# Stepwise editing of an antibody Fv against the Streptococcus pyogenes MsrB domain

The starting design was an antibody Fv placed against a loop-rich surface on the MsrB domain of peptide methionine sulfoxide reductase MsrA/MsrB from Streptococcus pyogenes serotype M3. Binding was never measured, and all structures and effects described here are computational predictions.

Target sequence: ATEIKAKLSADEYRVTQKNETEKAFSNRYWDSFDAGIYVDVVTGEPLFSSKDKFESGCGWPSFSRPISPDVVRYKEDKSFNMTRTEVRSRSGNSHLGHVFTDGPKDQGGLRYCINSLSITFIPK

Starting design: VH: QVQLVQSGAEVKKPGASVKVSCKAFGYTFINSIIHWVRQAPGQGLEWVGWIIIDSGLTRYAQKFQGRVTMTRDTSISTAYMELSRLRSDDTAVYYCARNNEDGPLQFESWGQGTMVTVSS VL: DIQMTQSPSSVSASVGDRVTIACQASQYISTTLNWYQQRPGKAPQLLIYAASYLHSGVPSRFSGSGSGTDFTLTINSLQPEDFATYYCQQSKGGLFTFGGGTKLEIK

This is the structural model for those sequences.
Amino acid sequence: ATEIKAKLSADEYRVTQKNETEKAFSNRYWDSFDAGIYVDVVTGEPLFSSKDKFESGCGWPSFSRPISPDVVRYKEDKSFNMTRTEVRSRSGNSHLGHVFTDGPKDQGGLRYCINSLSITFIPK
Amino acid sequence: QVQLVQSGAEVKKPGASVKVSCKAFGYTFINSIIHWVRQAPGQGLEWVGWIIIDSGLTRYAQKFQGRVTMTRDTSISTAYMELSRLRSDDTAVYYCARNNEDGPLQFESWGQGTMVTVSS
Amino acid sequence: DIQMTQSPSSVSASVGDRVTIACQASQYISTTLNWYQQRPGKAPQLLIYAASYLHSGVPSRFSGSGSGTDFTLTINSLQPEDFATYYCQQSKGGLFTFGGGTKLEIK
């Protein structure tokens, strides 16, 4: 906790460790489509590839799949009349965002809606 | 239950400005994006712009750049759209609409509309 | 400035008919497309989001399809309450554009 807090900006810490959500259309990667990979801001483990990034219109970076199925973990978030699936990184146990089932059907139908503050872009 | 209640009809002369309000009920206003969409009599829908309620960040359709200003007052859960230098082809019903919080951007909840008439 | 072209602008049909409405984007928009129904004197209502997903409470006779630039709304077995105007709407990049609308009338 103390080591993680020292490594991260205040905003990165609140999003990854305290499960806060960034503002739509006002975050680093929502409209970026440069070639490369997105790594865990805490550990540097690769999480998503630009090849799987797509325009969802939702105002956050969206991916159809993680770079490997093993790099993320899922927690069910039960609210009244709602079930959402939180996505966390396996290596950093960082809150990344949520996965939804309204993604492009030809890419598996999933939309990983990810906070920009949970990831860092490494260019190709 | 989500509800958006708009201010009443307005009659304006060319060159004037109009400010339409949209008061939100039944959800946490600061966590939303409010859109404005207009419809001239007998015509289709036209997107005007949006405002992120928390930050005040706005985005406008190119057609309205320089003539529209969207604001909000979070203390009374109200969004505003002001359109200046009015002309007769600005005559329309103006709707506010709220995005779905958890899904793709779509206009799930709509206000009742505000008729704005611009005539000499 | 993505332009959305709907066709036809109007269509006459009878109860029980199958109707297809097309929407074409001027550039690639993936699946960032919604469909709305508007009855006379009323605000629009969401029907389809993300090109092909039915909004809650929308009858299964409505379906959406397409990706990229070409999209279709299909209504199977028209009902009396389906006579309305239909709009497509794109949301790519946080900018929104409606199609010109398609008025569906009783034959």

Residues are numbered sequentially along each chain, rather than by an antibody scheme. VH I33, W50 and L105 gathered around target F25, while VH P104 lay against target D102 and R111. Salt bridges joined VH D54 to target K23 and VH D102 to target R84. VL T32, K92 and G93 met target E55, and VL Y49, S52 and Y53 lined the target loop from T101 to K105.

## 1. VH I33F and D102I

The first step enlarged VH I33, a CDR-H1 residue resting on target F25. It also removed the charge of VH D102 in CDR-H3, which touched target M82 and paired with R84. Computed binding went up, and the variant became the parent sequence.

VH F33 reached target A24 as well as F25, I102 lay against target M82 and R84, and VH N31 gained contact with target F80. Broader packing may have outweighed the lost salt bridge, although neither edit was tested alone.

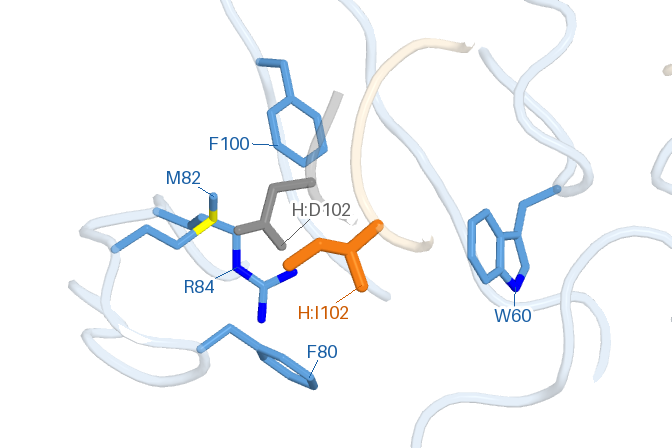
VH D102I is shown with the old side chain in gray, the new one in orange, and target W60, F80, M82, R84 and F100 in blue. The close-ups each come from a single predicted structure, whose polar contacts are dashed; some don't hold up in repeat predictions, and the text doesn't count them.

## 2. VH G103K

Lysine replaced VH G103, which only grazed target C58 and R111 from CDR-H3. The edit was predicted to be neutral and was not kept. The lysine also made little contact, and a new backbone hydrogen bond from VH I102 to target R111 may have been offset by lost packing on target A24, F80 and R84.

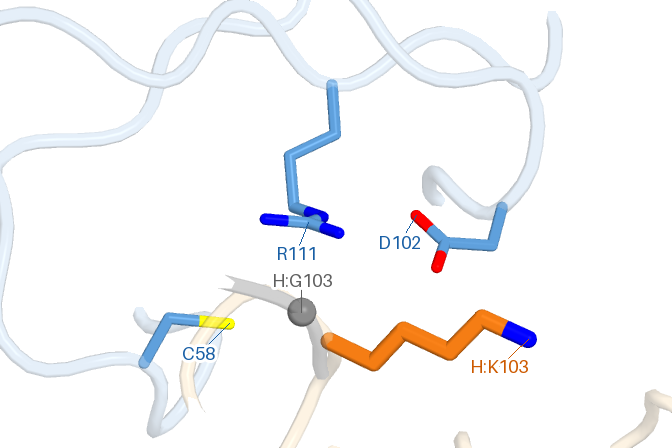
VH G103K is shown beside target C58, D102 and R111.

## 3. VH N31D, E101D and P104N with VL G93K

In the parent sequence, VH N31 touched target F80, VH E101 brushed W60, and VH P104 rested on D102 and R111. The backbone of VL G93 was hydrogen-bonded to target E55. Predicted affinity fell when all four were replaced, and the edits were discarded.

The variant could not be placed reliably on the target. Removing the proline may have loosened CDR-H3, but no single cause was isolated.

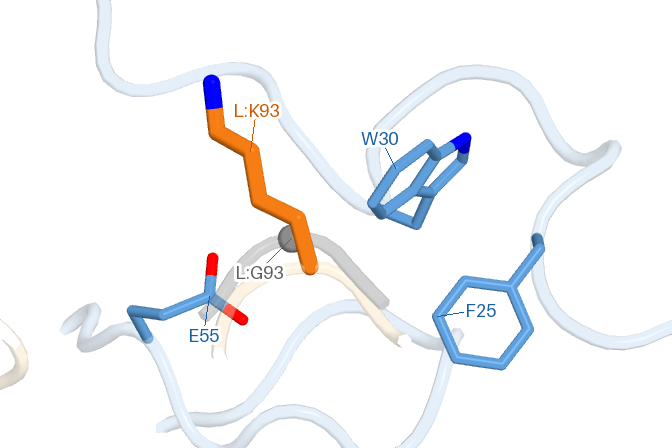
VL G93K is shown with target F25, W30 and E55.

## 4. VH N100W with VL Y53K, S91Q and K92N

VH N100 and VL S91 made only glancing contact with target M82 and G57, respectively, and VL K92 lay against target E55. VL Y53 in CDR-L2 packed against target D102 and K105 and hydrogen-bonded to the G103 backbone. Together, the edits were predicted to weaken binding greatly, so the parent sequence stood.

No dependable pose emerged. Plausible causes included loss of the tyrosine, a new positive charge near target K105, and crowding by the larger side chains.

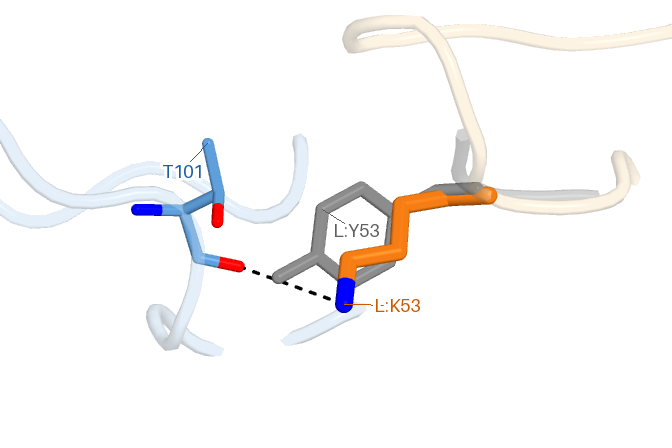
VL Y53K is shown near target T101, with the parent superposed on the variant's pose.

## 5. VH F33I, I52V, I102E and F107L

VH F33 covered target A24 and F25, VH I52 in CDR-H2 touched A24, and VH I102 met M82 and R84. VH F107 had no persistent contact. Computed binding was essentially unchanged, and none of the edits was retained.

VH E102 formed a salt bridge with target R84 and a backbone hydrogen bond to R111, whereas VH I33 and V52 only skimmed target F25. Opposing effects may have cancelled.

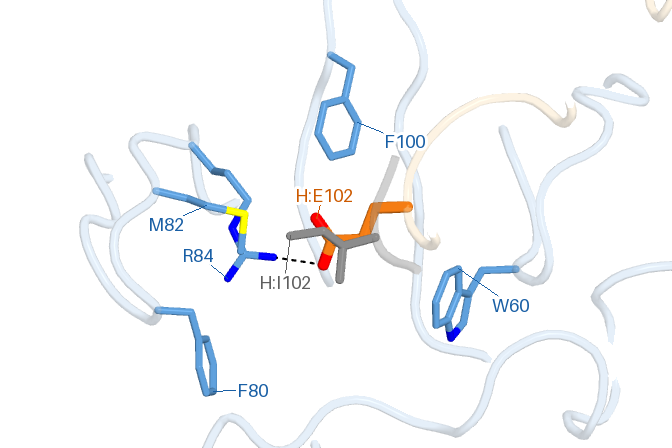
VH I102E is shown among target W60, F80, M82, R84 and F100.

## 6. VL T32H

This step placed histidine at VL T32, a CDR-L1 residue nestled against target E55 and S56. Predicted affinity fell sharply, and the edit was dropped. The resulting pose was too uncertain to assign contacts. Because the edit stood alone, it marked a sensitive position, probably one with too little room for an imidazole ring.

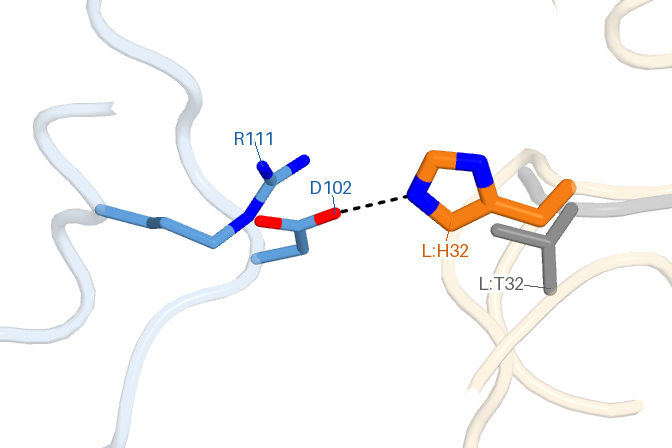
VL T32H is shown with target D102 and R111, with the parent overlaid on the variant's pose.

## 7. VH L105N

VH L105 in CDR-H3, which leaned on target F25 and G57, was exchanged for a polar residue of similar size. Predicted affinity held steady, and leucine was retained. The asparagine gave up target F25 but hydrogen-bonded to the G57 backbone, suggesting a roughly even trade of nonpolar for polar contact.

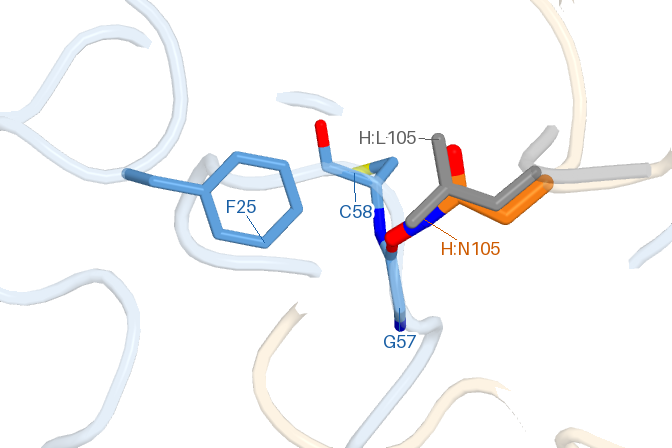
VH L105N is shown next to target F25, G57 and C58.

## 8. VH I102E, G103K and F107M with VL F96L

VH I102 lay against target M82 and R84, and VH G103 lightly touched C58 and R111. Neither VH F107 nor VL F96 consistently reached the target. The combination was predicted to be beneficial, and all four edits entered the parent sequence.

VH E102 packed against target W60, paired with R84 and made a backbone hydrogen bond to R111. VH L105 exchanged its packing on target G57 for a hydrogen bond between backbones. Glutamate suited the arginine, but I102E and G103K had each appeared in a neutral step. The gain may therefore have required both, or an adjustment of the loops after the phenylalanines were replaced.

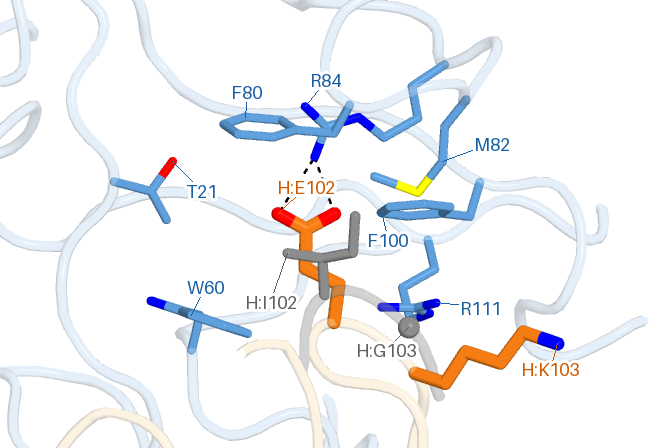
VH I102E and G103K are shown with target residues including W60, R84, F100 and R111.

## 9. VH E102F with VL T31W

Aromatic residues replaced VH E102, which engaged target W60, R84 and R111, and VL T31, which had no stable partner. Computed binding hardly moved, leaving the parent sequence in place.

VH F102 lay against target F80, M82 and R84 and kept the backbone bond to R111. VL W31 reached target F54, G103 and P104. The added packing may only have compensated for the missing salt bridge.

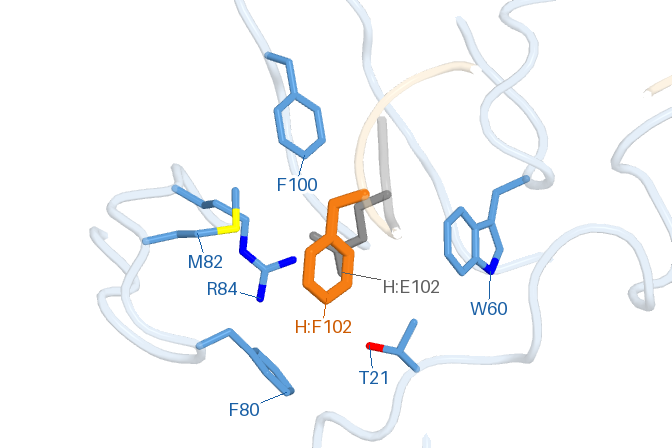
VH E102F is shown amid target W60, F80, M82, R84 and F100.

## 10. VH I52V, N100D, K103G and M107L

Of these four residues, only VH I52 made firm contact, with target A24, while VH K103 skimmed target G57, C58 and R111. The edits were expected to reduce affinity and were not carried forward.

None of the new residues gained a contact, and packing was lost between VH E102 and target W60, VH P104 and target R111, and VH S55 and target K23. This suggested an indirect effect on loop positioning.

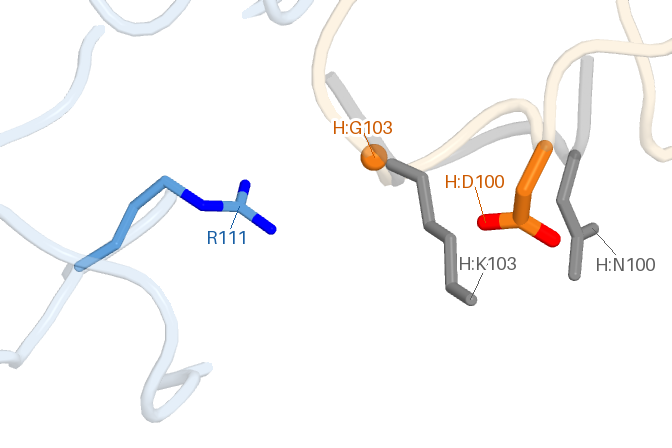
VH K103G and N100D are shown with target R111.

## 11. VH I52V, E102D, K103G and Q106N

This step repeated the edits at VH I52, beside target A24, and VH K103, near target R111. It also shortened VH E102, the partner of target R84, and the noncontacting VH Q106. Computed binding went down, and the parent sequence was kept.

VH D102 preserved the salt bridge and touched target F100 instead of W60. As in step 10, VH P104 lost its packing on target R111, hinting that a flexible glycine at VH 103 supported the loop less well in this background.

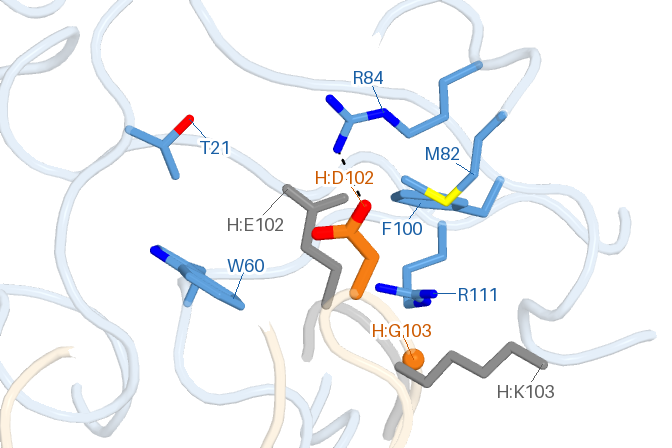
VH E102D and K103G are shown near target W60, R84, F100 and R111.

## 12. VH T28N and F33I

Both edits lay in CDR-H1, where VH T28 had no lasting contact and VH F33 now rested only on target F25. Predicted affinity rose slightly, and the pair was adopted. VH N28 made no regular contact either, and the restored I33 merely grazed target F25, so the contacts did not explain the small gain.

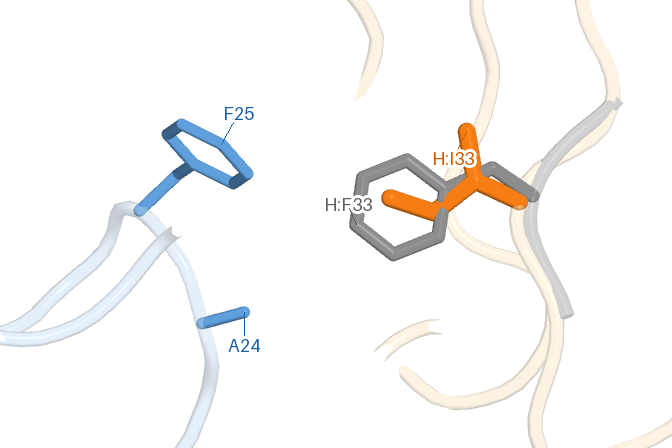
VH F33I is shown beside target A24 and F25.

## 13. VH I52V

VH I52, by now packed against both target A24 and F25, was shortened by one carbon. This edit was predicted to strengthen binding and joined the parent sequence.

Valine touched both residues only lightly, so added contact was not the explanation; the smaller side chain may have let its neighbors settle. Its presence in steps 5, 10 and 11 suggested that the benefit depended on background or had been masked by other edits.

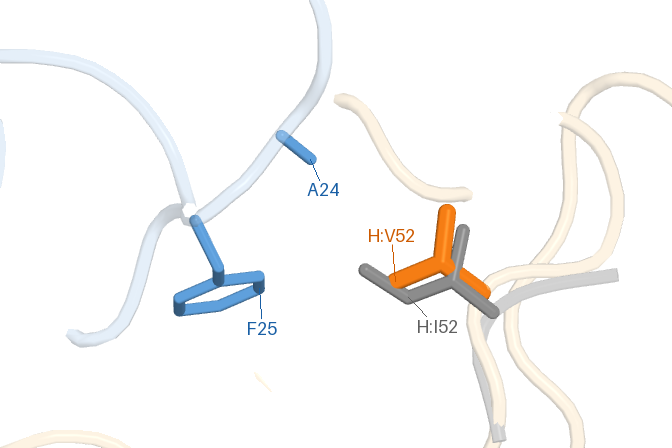
VH I52V is shown with target A24 and F25.

## 14. VL K92L and G93K

Both CDR-L3 residues met target E55, VL K92 through packing and VL G93 through its backbone. Their replacement was predicted to be neutral and was not adopted.

VL L92 kept the packing, and VL K93 traded the backbone bond for a salt bridge, while VL T32 lost its packing on target E55. The new charge pair apparently did no more than replace existing interactions.

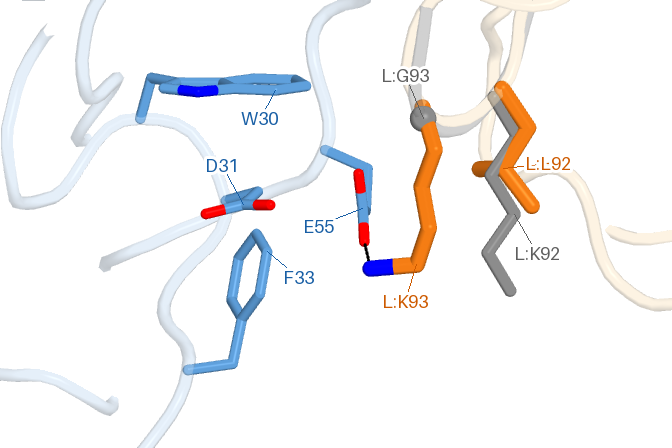
VL G93K and K92L are shown with target W30, D31, F33 and E55.

## 15. VH V52L, N100D, E102D and Q106Y

VH V52 brushed target A24 and F25, VH N100 brushed M82, and VH Q106 had no regular partner. VH E102 lay against target F100 and R84, pairing with the latter. The set was predicted to be deleterious and was rejected.

VH L52 packed against target A24. VH D102 kept its salt bridge but no longer packed along target R84. Together with step 11, this suggested that aspartate was a little short for the site, although other edits accompanied it both times.

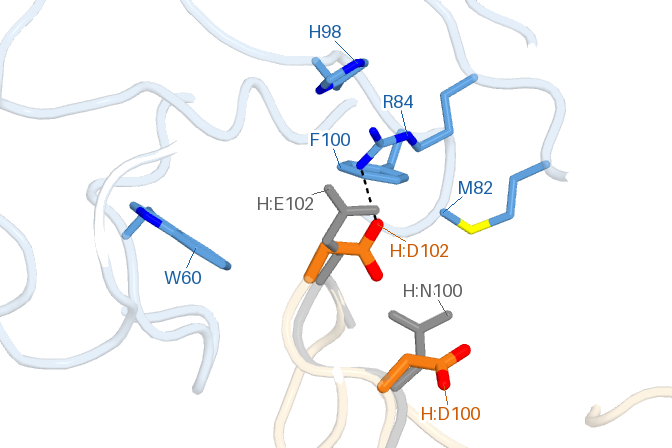
VH E102D and N100D are shown among target W60, M82, R84, H98 and F100.

## 16. VH L105W with VL Y53R

VH L105 touched target F25 and shared a backbone hydrogen bond with G57. VL Y53 lay across target D102, G103 and K105. Computed binding dropped steeply, and neither edit was kept.

The complex had no well-defined pose. Tryptophan may have been too bulky, and, as in step 4, a cation had replaced the tyrosine beside target K105. The two effects could not be separated.

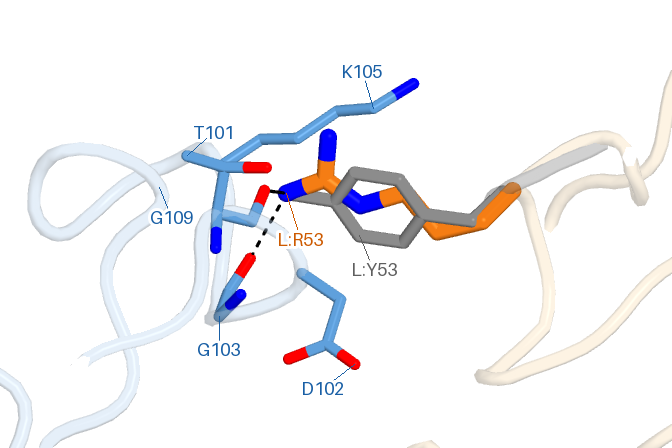
VL Y53R is shown with target T101, D102, G103, K105 and G109.

## 17. VH N31R, D54Y, N100V and E101L

VH N31 and N100 lightly touched target F80 and M82, respectively. VH D54 paired with target K23, and VH E101 rested on target W60. These edits were expected to reduce affinity, and the parent sequence remained.

VH Y54 hydrogen-bonded to the backbone of target E22 and A24, and VH L101 maintained contact with W60. VH R31 packed against target F80 but brought its positive charge close to R84. That repulsion and the lost salt bridge probably outweighed the new contacts.

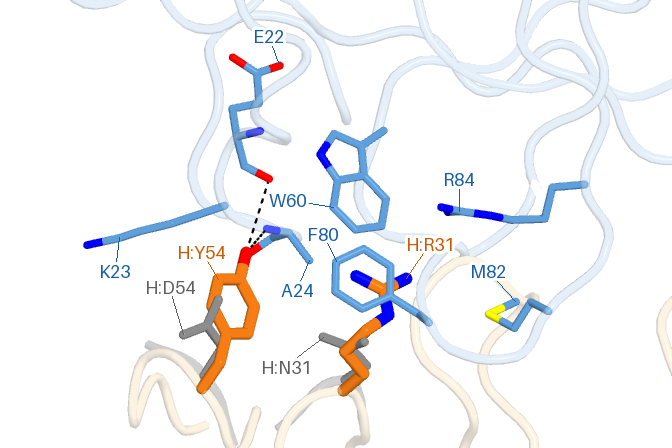
VH D54Y and N31R are shown with target residues including E22, K23, A24, F80 and R84.

## 18. VH N31Y with VL S52E

VH N31 sat at the edge of target F80, while VL S52 in CDR-L2 packed against and hydrogen-bonded to target K105. Predicted affinity stayed about level, and the edits were not retained.

VH Y31 made fuller contact with target F80. VL E52 remained hydrogen-bonded to target K105 but formed no salt bridge, which may explain why the added charge brought no evident benefit.

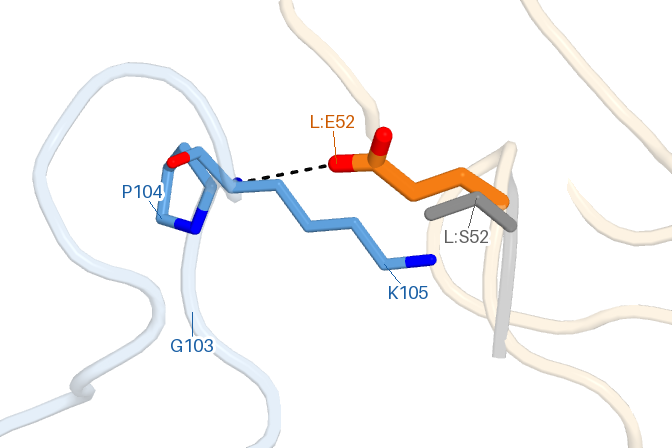
VL S52E is shown beside target G103, P104 and K105.

## Final design and target preferences

The best design was the parent sequence established in step 13, with computed binding far above that of the start. It carried VH T28N, I52V, D102E, G103K and F107M and VL F96L; VH 33 had returned to isoleucine.

Final design: VH: QVQLVQSGAEVKKPGASVKVSCKAFGYNFINSIIHWVRQAPGQGLEWVGWIVIDSGLTRYAQKFQGRVTMTRDTSISTAYMELSRLRSDDTAVYYCARNNEEKPLQMESWGQGTMVTVSS VL: DIQMTQSPSSVSASVGDRVTIACQASQYISTTLNWYQQRPGKAPQLLIYAASYLHSGVPSRFSGSGSGTDFTLTINSLQPEDFATYYCQQSKGGLLTFGGGTKLEIK

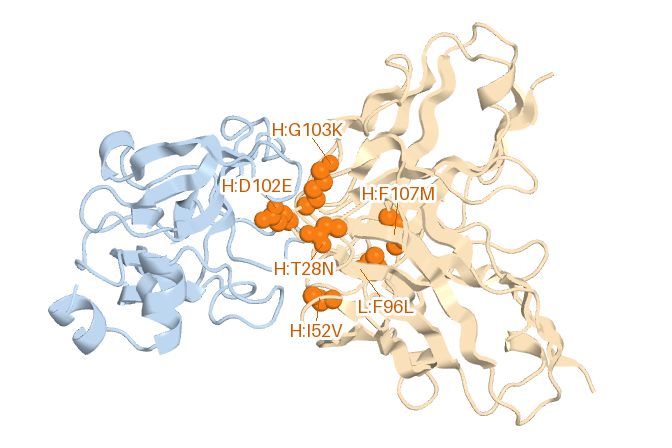
The final complex is shown with the target in pale blue, the binder in pale orange, and side chains that differ from the start as orange spheres.

In CDR-H3, the predictions favored glutamate at VH 102, long enough to pair with target R84 while packing against both R84 and F100, although hydrophobic residues were also accommodated. Beside it, VH E101 rested on target W60 and VH P104 on target R111. Target F25 was enclosed by nonpolar VH W50, L57 and L105, with a compact valine preferred at VH 52, and acidic VH D54 paired with target K23. In VL, the favored arrangement placed a small threonine at position 32 against target E55 and S56, with VL S52 and aromatic Y53 hydrogen-bonded to the target loop around G103 and K105.

The clearest change to avoid was histidine at VL 32. Evidence from combined edits also argued against a cation at VL 53 or VH 31, tryptophan at VH 105, shortening VH E102 to aspartate, and replacing VH D54, N100, K103 or P104. Overall, the predictions favored matched charges and side chains sized to the available space, since additional contacts alone often left computed binding unchanged.